# A nanobody against O-acetyl-ADP-ribose deacetylase

The target is O-acetyl-ADP-ribose deacetylase from Enterobacter cloacae subsp. cloacae, and the binder is a nanobody (VHH).

Target sequence: MKPQIDVIHGDITTMHVDVIVNAANPSLMGGGGVDGAIHRAAGPQLLEACKTVRQQQGECPPGHAVITLAGDLPAKAVIHAVGPIWHGGDRHEASILEEAYRNCLRLAADNGYKTMAFPAISTGVYGYPKAAAATIAVDTVYRYLSLKPMPEKVTFVCFDEETLHLYQRLLTQRGQELEI

Starting nanobody: EVQLLESGGGEVQPGGSLRLSCAASGFTVSSAIMSWYRQAPGKQREWVSTILIGGSTFYAESVKGRFTISRDNAKNTLYLQMSSLRAEDTAVYYCAAVRYPDDDDDDELGSGKVYWGQGTLVTVKP

Modelled complex:
Amino acid sequence: MKPQIDVIHGDITTMHVDVIVNAANPSLMGGGGVDGAIHRAAGPQLLEACKTVRQQQGECPPGHAVITLAGDLPAKAVIHAVGPIWHGGDRHEASILEEAYRNCLRLAADNGYKTMAFPAISTGVYGYPKAAAATIAVDTVYRYLSLKPMPEKVTFVCFDEETLHLYQRLLTQRGQELEI
Amino acid sequence: EVQLLESGGGEVQPGGSLRLSCAASGFTVSSAIMSWYRQAPGKQREWVSTILIGGSTFYAESVKGRFTISRDNAKNTLYLQMSSLRAEDTAVYYCAAVRYPDDDDDDELGSGKVYWGQGTLVTVKP
């Protein structure tokens, strides 16, 4: 099965997909960057849902994800995923980042969501090198969609043109390596 | 085996009232985050109201002061009391629940499961 993966330069808070992924921190209490933008666009009920999750089960550790409904966002739900803070690569950061992407995909599939959008995870304040993180993101999503019927389509939403071209190149390489 | 079944929709005159019900089975309504959404013809689904596990309630600006979300734990039912209805409230109304599993094993943290009902139509005559 050929994966359906798109990449765009845009604003994830405006995506009309079943689920968007939020680059969250373990507290789930919001922050800057895409996390802040998502909370502002969703309205205060998103933070209150996150507080409820926090009260029920504590923090969301790196590599894990939880789902909430999306409030005022066009998406039907938000998956809050926590990536690793970059400490040089010898603290299992690559496997933790892979797990975060895989858990988002599994959670979307478990909830019957066909379309989803990802921001870059861990490449902002968390400091993960952009090319290495993009490689993990593309590889993980490509492999998952090759093996699983759901989600049906993933879109990477890139903040800038350089990141867009990086993701485009990586997707082309994966399509060529897996034979069309 | 979780099911959400909405009822109570129908036609009303502007300024009228309706109460929507969402009967839940397979879980208790007080153990989930419960919401109402609506979708008018040709429009995107929009959030209406949420009641949290602890009982706190939230409303979209367009319905604030006119709609009340509540739940009855004994009947295991979520409600949306709608008053001062307007033509723009015409939509299919959907009940939604997000559950987080009770067992907190390390290998399966409560990441959440979303359930939707089939919807009930509310028509406010022009």

The site on the target comprises a strand (H64 to T68), the loop that follows it (L69 to K76) and two helical stretches (Q45 to Q57 and E99 to N111). Numbering is sequential along each chain and follows no antibody scheme. Every structure and outcome here is a computed view of the interface, with nothing measured in a lab. Each mutant is made from and compared with the template, the best design so far.

## CDR3 and the target strand

Does V98->M + D106->N cost any binding, given that binder V98 rests on target L69 and D106 has no steady partner? Yes, predicted binding falls sharply, and the mutant has no reliable placement. The longer methionine may crowd L69, although the two substitutions are not tested apart.

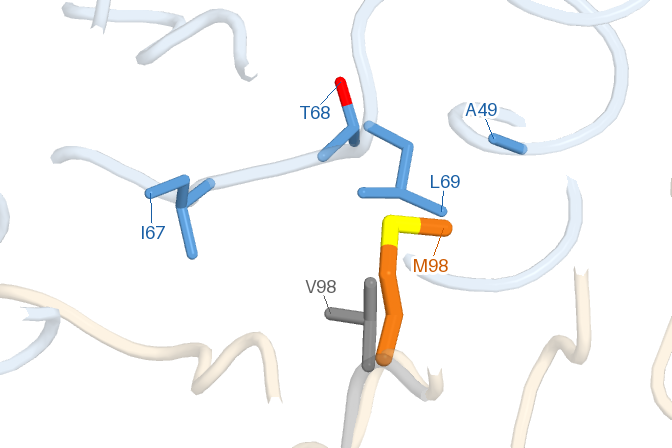
V98->M, with the old side chain gray, the new one orange and target A49, I67, T68 and L69 blue. In every panel, a dashed line is a polar contact in that particular model; the text counts only contacts that most of the models share.

Binder Y100 touches target V53 and hydrogen-bonds to the backbone of I67, so does the Y100->F mutant lose affinity? Yes, a great deal is predicted to go, along with any well-defined complex. Phenylalanine lacks only the hydroxyl, which suggests that this hydrogen bond is an anchor.

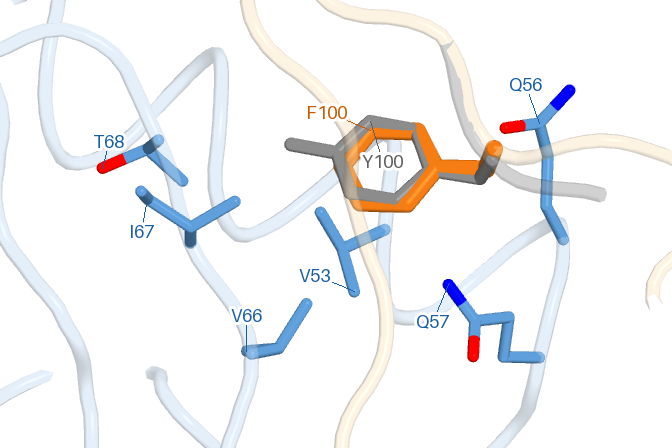
Y100->F near target V53, V66 and I67.

Binder S111 pairs backbones with target I67 and touches L107, while the backbone of binder G112 bonds to target N111. What consequence does S111->T + G112->L have? Modelled binding becomes much weaker, with no settled arrangement. Either added bulk could disturb these close backbone contacts.

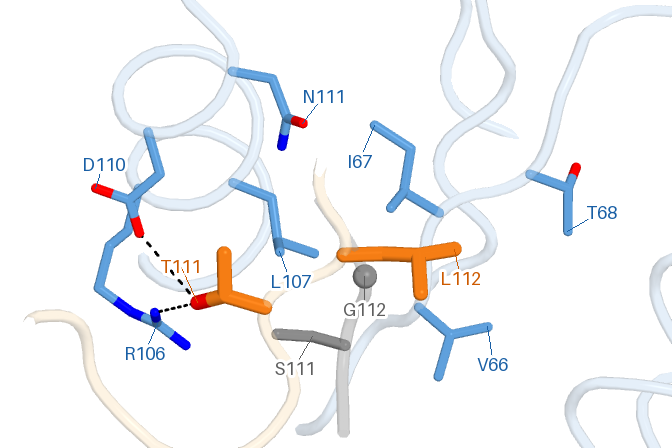
S111->T + G112->L near target I67, L107 and N111.

Is a colleague right to think that G112->H alone, at the glycine bonded to target N111, binds more poorly than the template? Yes, far more poorly in the prediction, which cannot place it with confidence. The loop may need glycine's small size or its unusual backbone angles.

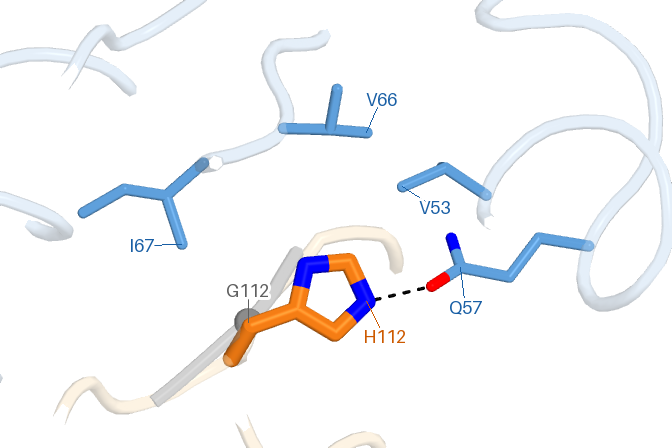
G112->H near target V53, Q57, V66 and I67.

After L109->I + G112->F, which replaces a leucine lying against target P61 and H64 as well as that same glycine, how well does the nanobody bind? Probably far less well, as no convincing complex is predicted. Losing the glycine could be enough, leaving isoleucine's effect unknown.

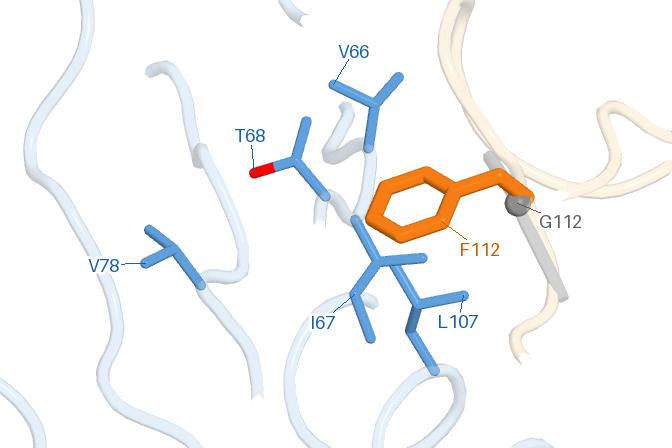
G112->F overlaid on the template's pose, near target V66, I67 and L107.

Does I53->S + G112->M cost anything, when I53 in CDR2 meets target T52 and Q56 and the glycine bonds to target N111? Yes, the predicted loss is large and the docking uncertain. Serine may contribute, but every larger residue tried at binder position 112 comes with the same collapse.

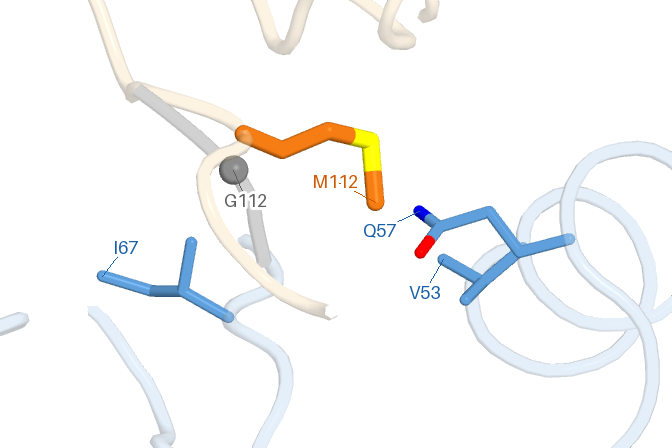
G112->M near target V53, Q57 and I67.

Does Y100->V lose affinity by replacing the tyrosine that reaches target V53 and I67? Yes, computed affinity drops steeply, and no dependable pose remains. Like phenylalanine, valine has no side-chain group to bond with the target backbone, and it is much shorter too.

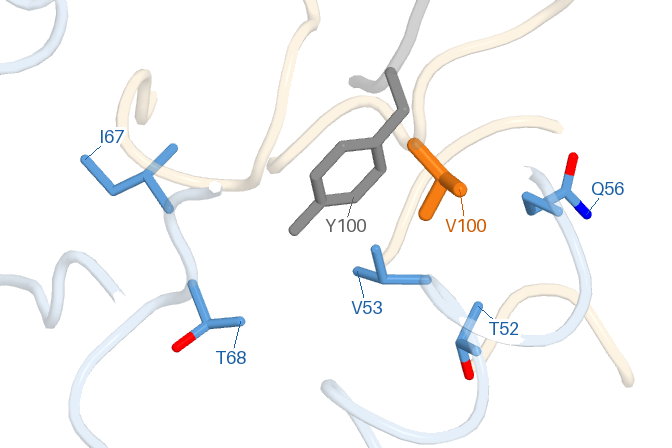
Y100->V overlaid on the template's pose, near target V53, Q56 and I67.

What does Y100->F + L109->E do to binding, changing that tyrosine along with the leucine beside target P61 and H64? Binding is predicted to be far weaker, with the nanobody's position unresolved. Y100->F does this alone, so glutamate evidently offers no rescue. The starting design remains the template.

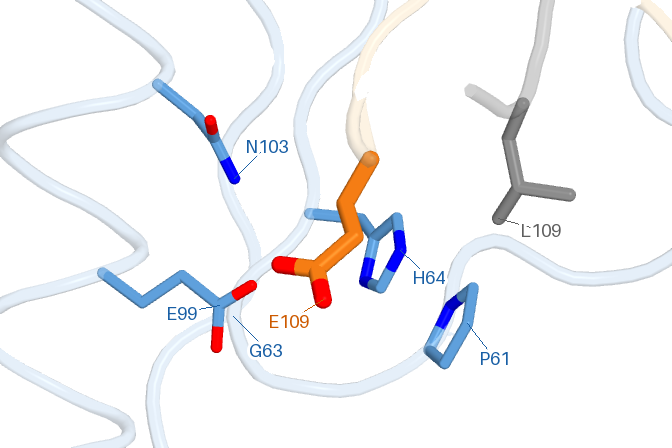
L109->E overlaid on the template's pose, near target P61, H64 and E99.

## CDR2, CDR3 and the flanking helices

Binder S56 in CDR2 makes no lasting contact with the target. Is it true that S56->G binds more poorly? No, it is predicted to bind more strongly, and it becomes the template. Glycine makes no steady contact either, so the contacts do not explain the gain; it may ease a turn in the loop.

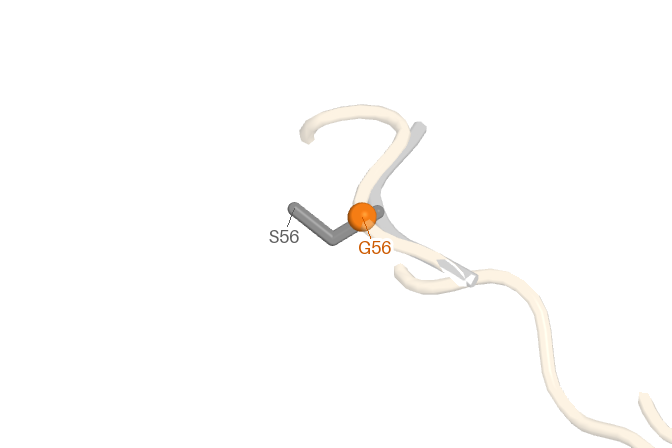
S56->G, with no target residue close enough to be drawn.

In this template, binder F58 lies against target E48, binder L109 has no steady partner, and binder K113 bonds to the backbone of target D110. After F58->I + L109->R + K113->R, how well does it bind? Better, by prediction, and all three substitutions are carried forward. I58 touches target Q45 and E48, and R113 forms a salt bridge with target D110. R109 lies along target H64, pairs backbones with A65 and forms a salt bridge with E99. The new charge pairs plausibly help, even though binder E108 now sits near the like-charged target D110, but no single substitution can be credited.

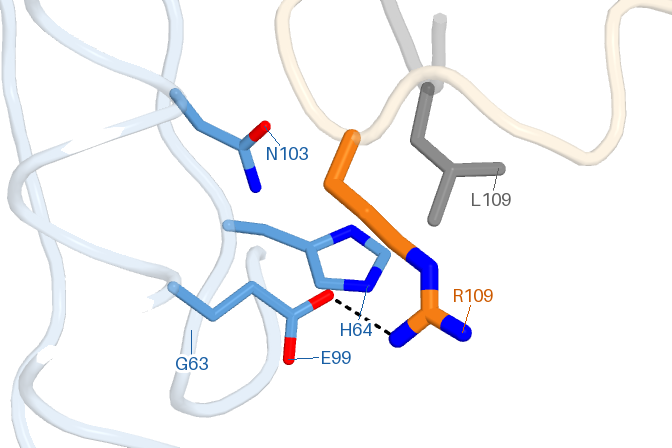
L109->R, with the earlier binder overlaid on the new pose, near target H64, E99 and N103.

Does V98->W cost any binding where the valine meets target L69? Yes, the expected loss is severe, and no trustworthy complex emerges. Together with the earlier methionine mutant, this suggests there is room for only a compact side chain.

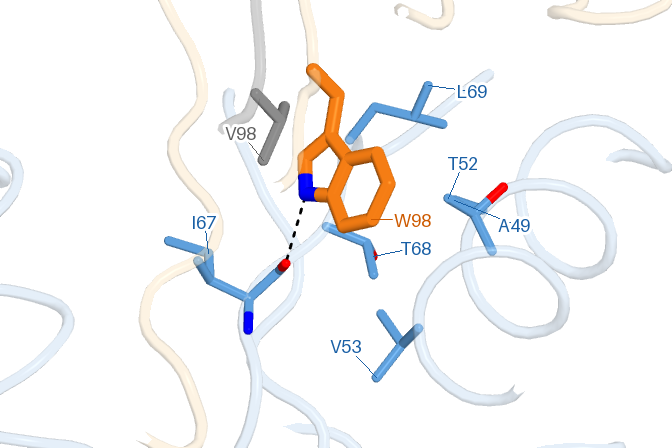
V98->W near target A49, V53 and L69.

Binder Y100 now touches target V53 and V66 while bonding to I67, and binder R109 engages target H64, A65 and E99. Does Y100->T + R109->V lose affinity? Yes, heavily, in a prediction that finds no clear binding mode. Threonine's hydroxyl probably cannot reach as far as tyrosine's, and valine cannot form a salt bridge; either could matter.

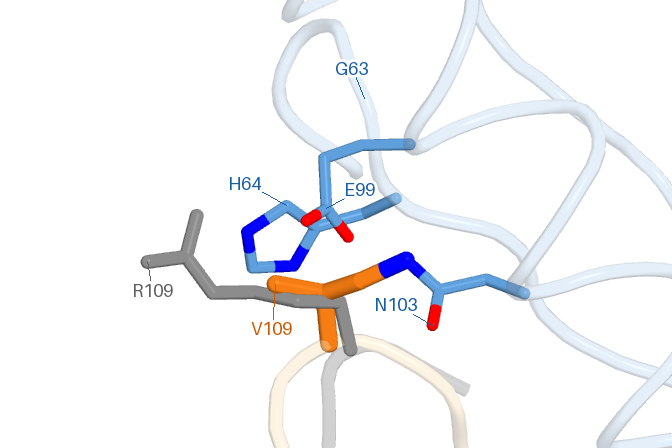
R109->V near target H64, E99 and N103.

What follows from R99->T + G110->A, where binder R99 has no regular partner and G110 only grazes target A65 and L107? Predicted binding becomes stronger, and this mutant is the new template. T99 also lacks a steady contact, but A110 settles against target N103 and L107. Binder Y37 and A96 gain packing on target G71 and L69 respectively, and binder E108 no longer sits close to target D110. Alanine's methyl may fill a small gap against the helix, though threonine could help indirectly.

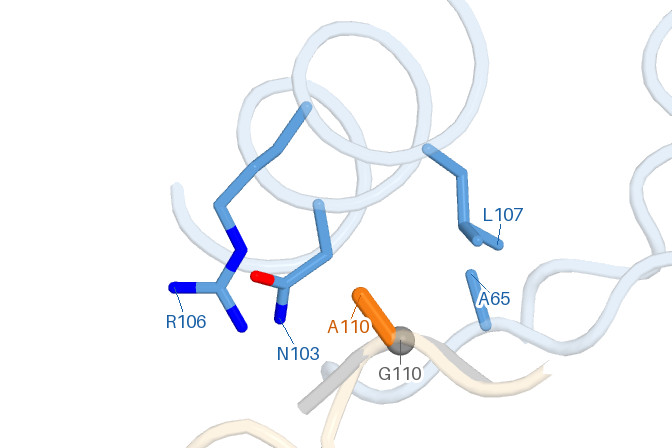
G110->A near target A65, N103 and L107.

Binder R113 now only brushes target I67, D110 and N111. Would a colleague be right to expect poorer binding from R113->K? No, modelled binding is comparable, and the template keeps its arginine. Lysine bonds to the backbone of target D110, while the packing just gained by binder Y37 and A96 disappears. Either positive residue seems acceptable here.

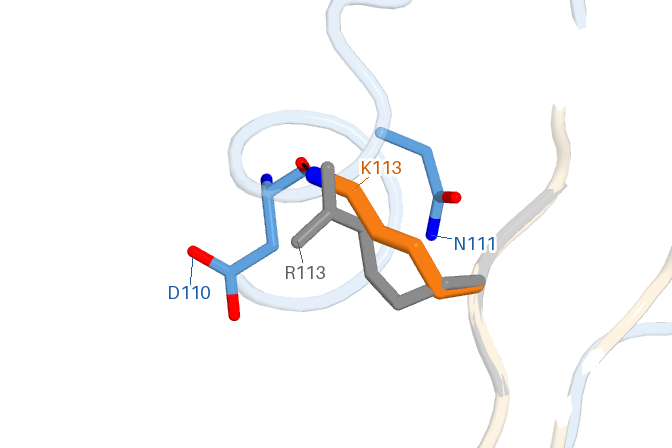
R113->K near target D110 and N111.

## Backbone pairing and the patch around target L69

Binder A110 touches target N103 and L107; binder S111 bonds to target Q57, pairs backbones with A65 and I67 and touches V66; binder V114 meets target I67 and N111. After A110->I + S111->L + V114->W, how well does the nanobody bind? Probably much less well, with no credible placement predicted. Enlarging all three residues may overfill a closely fitted stretch.

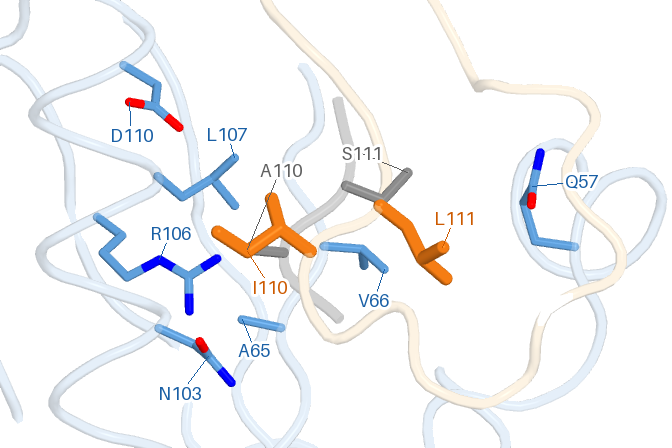
A110->I + S111->L near target Q57, V66, N103 and L107.

Does S111->L alone cost anything, given the serine's bonds to target Q57 and the strand? No, predicted binding holds, and the template stays as it is. Leucine keeps the backbone pairing and trades the hydrogen bond to Q57 for packing, although binder Y37 loses its packing on target G71. The preceding loss therefore probably involves A110->I, V114->W or the combined bulk.

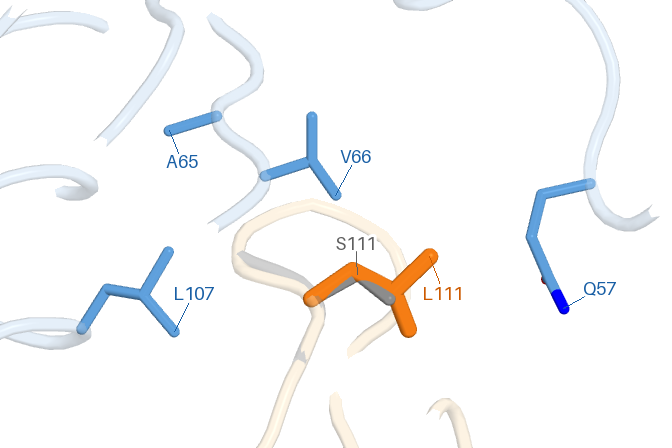
S111->L near target Q57, A65, V66 and L107.

Does S35->F + S111->D lose affinity, changing a CDR1 serine that skims target L69 along with the strand-pairing serine? Yes, computed affinity falls, and neither substitution is kept. Binder F35 and Y37 now press on target L69, while binder A96 leaves it. D111 forms a salt bridge with target R106 and still pairs with I67, but binder positions 109 and 111 both lose their backbone bonds to target A65. The new contacts may not repay that lost pairing, whichever substitution causes it.

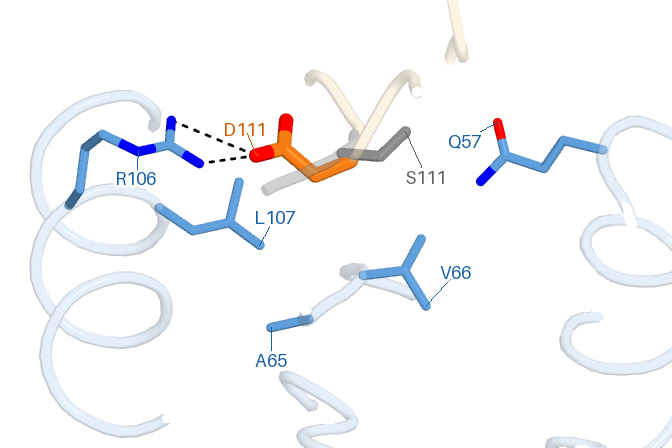
S111->D near target Q57, A65, R106 and L107.

What consequence does A96->T + Y100->M have, with the alanine against target L69 and the tyrosine engaging target V53, V66 and I67? Binding is predicted to weaken, so the template is unchanged. T96 has no steady contact, and binder W116 also leaves target L69. M100 touches target V53 and Q56 but lacks the bond to I67. Both the missing bond and the looser packing are plausible causes.

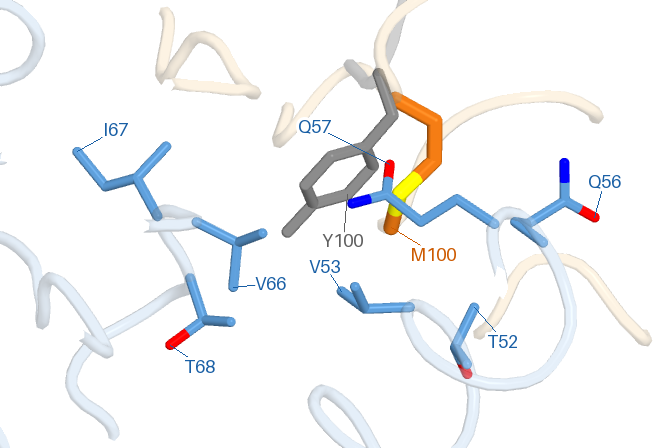
Y100->M near target V53, Q56, V66 and I67.

## The whole interface

The best design carries S56->G + F58->I + R99->T + L109->R + G110->A + K113->R. It is predicted to bind far better than the starting nanobody, through a confidently modelled interface.

Final nanobody: EVQLLESGGGEVQPGGSLRLSCAASGFTVSSAIMSWYRQAPGKQREWVSTILIGGGTIYAESVKGRFTISRDNAKNTLYLQMSSLRAEDTAVYYCAAVTYPDDDDDDERASGRVYWGQGTLVTVKP

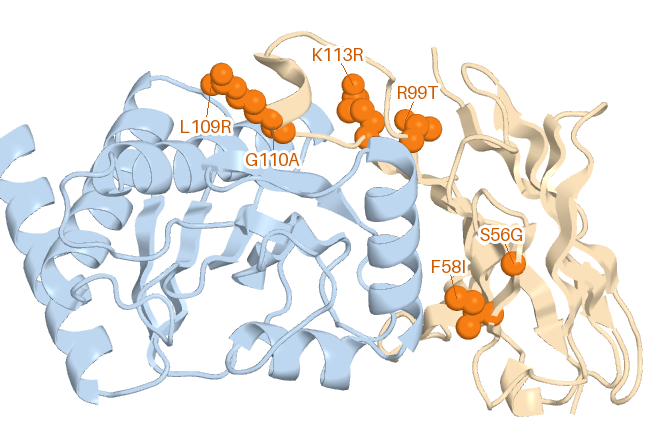
The final complex, with the target pale blue, the binder pale orange and the side chains that differ from the start as orange spheres.

What does this target want from a binder? The predictions favor a CDR3 that pairs its backbone with target A65 and I67, supported by tyrosine at binder position 100 and glycine at 112. Every mutant that replaces either residue fares worse. Position 111 accepts serine or leucine, both of which preserve the pairing, and 113 accepts arginine or lysine.

The favored design also has arginine at 109 facing target E99, alanine at 110 against target N103 and L107, and isoleucine at 58 against target Q45 and E48, though each arrives with other substitutions. Glycine at binder position 56 helps on its own without a steady contact. Binder A96, V98 and W116 supply nonpolar packing around target L69, while binder I33, W47, L52 and I53 cover the first helix of the site.

The predictions argue against bulk at binder positions 98 and 112, enlarging 110, 111 and 114 together, removing the tyrosine hydroxyl at 100, and giving up backbone pairing in exchange for new side-chain contacts.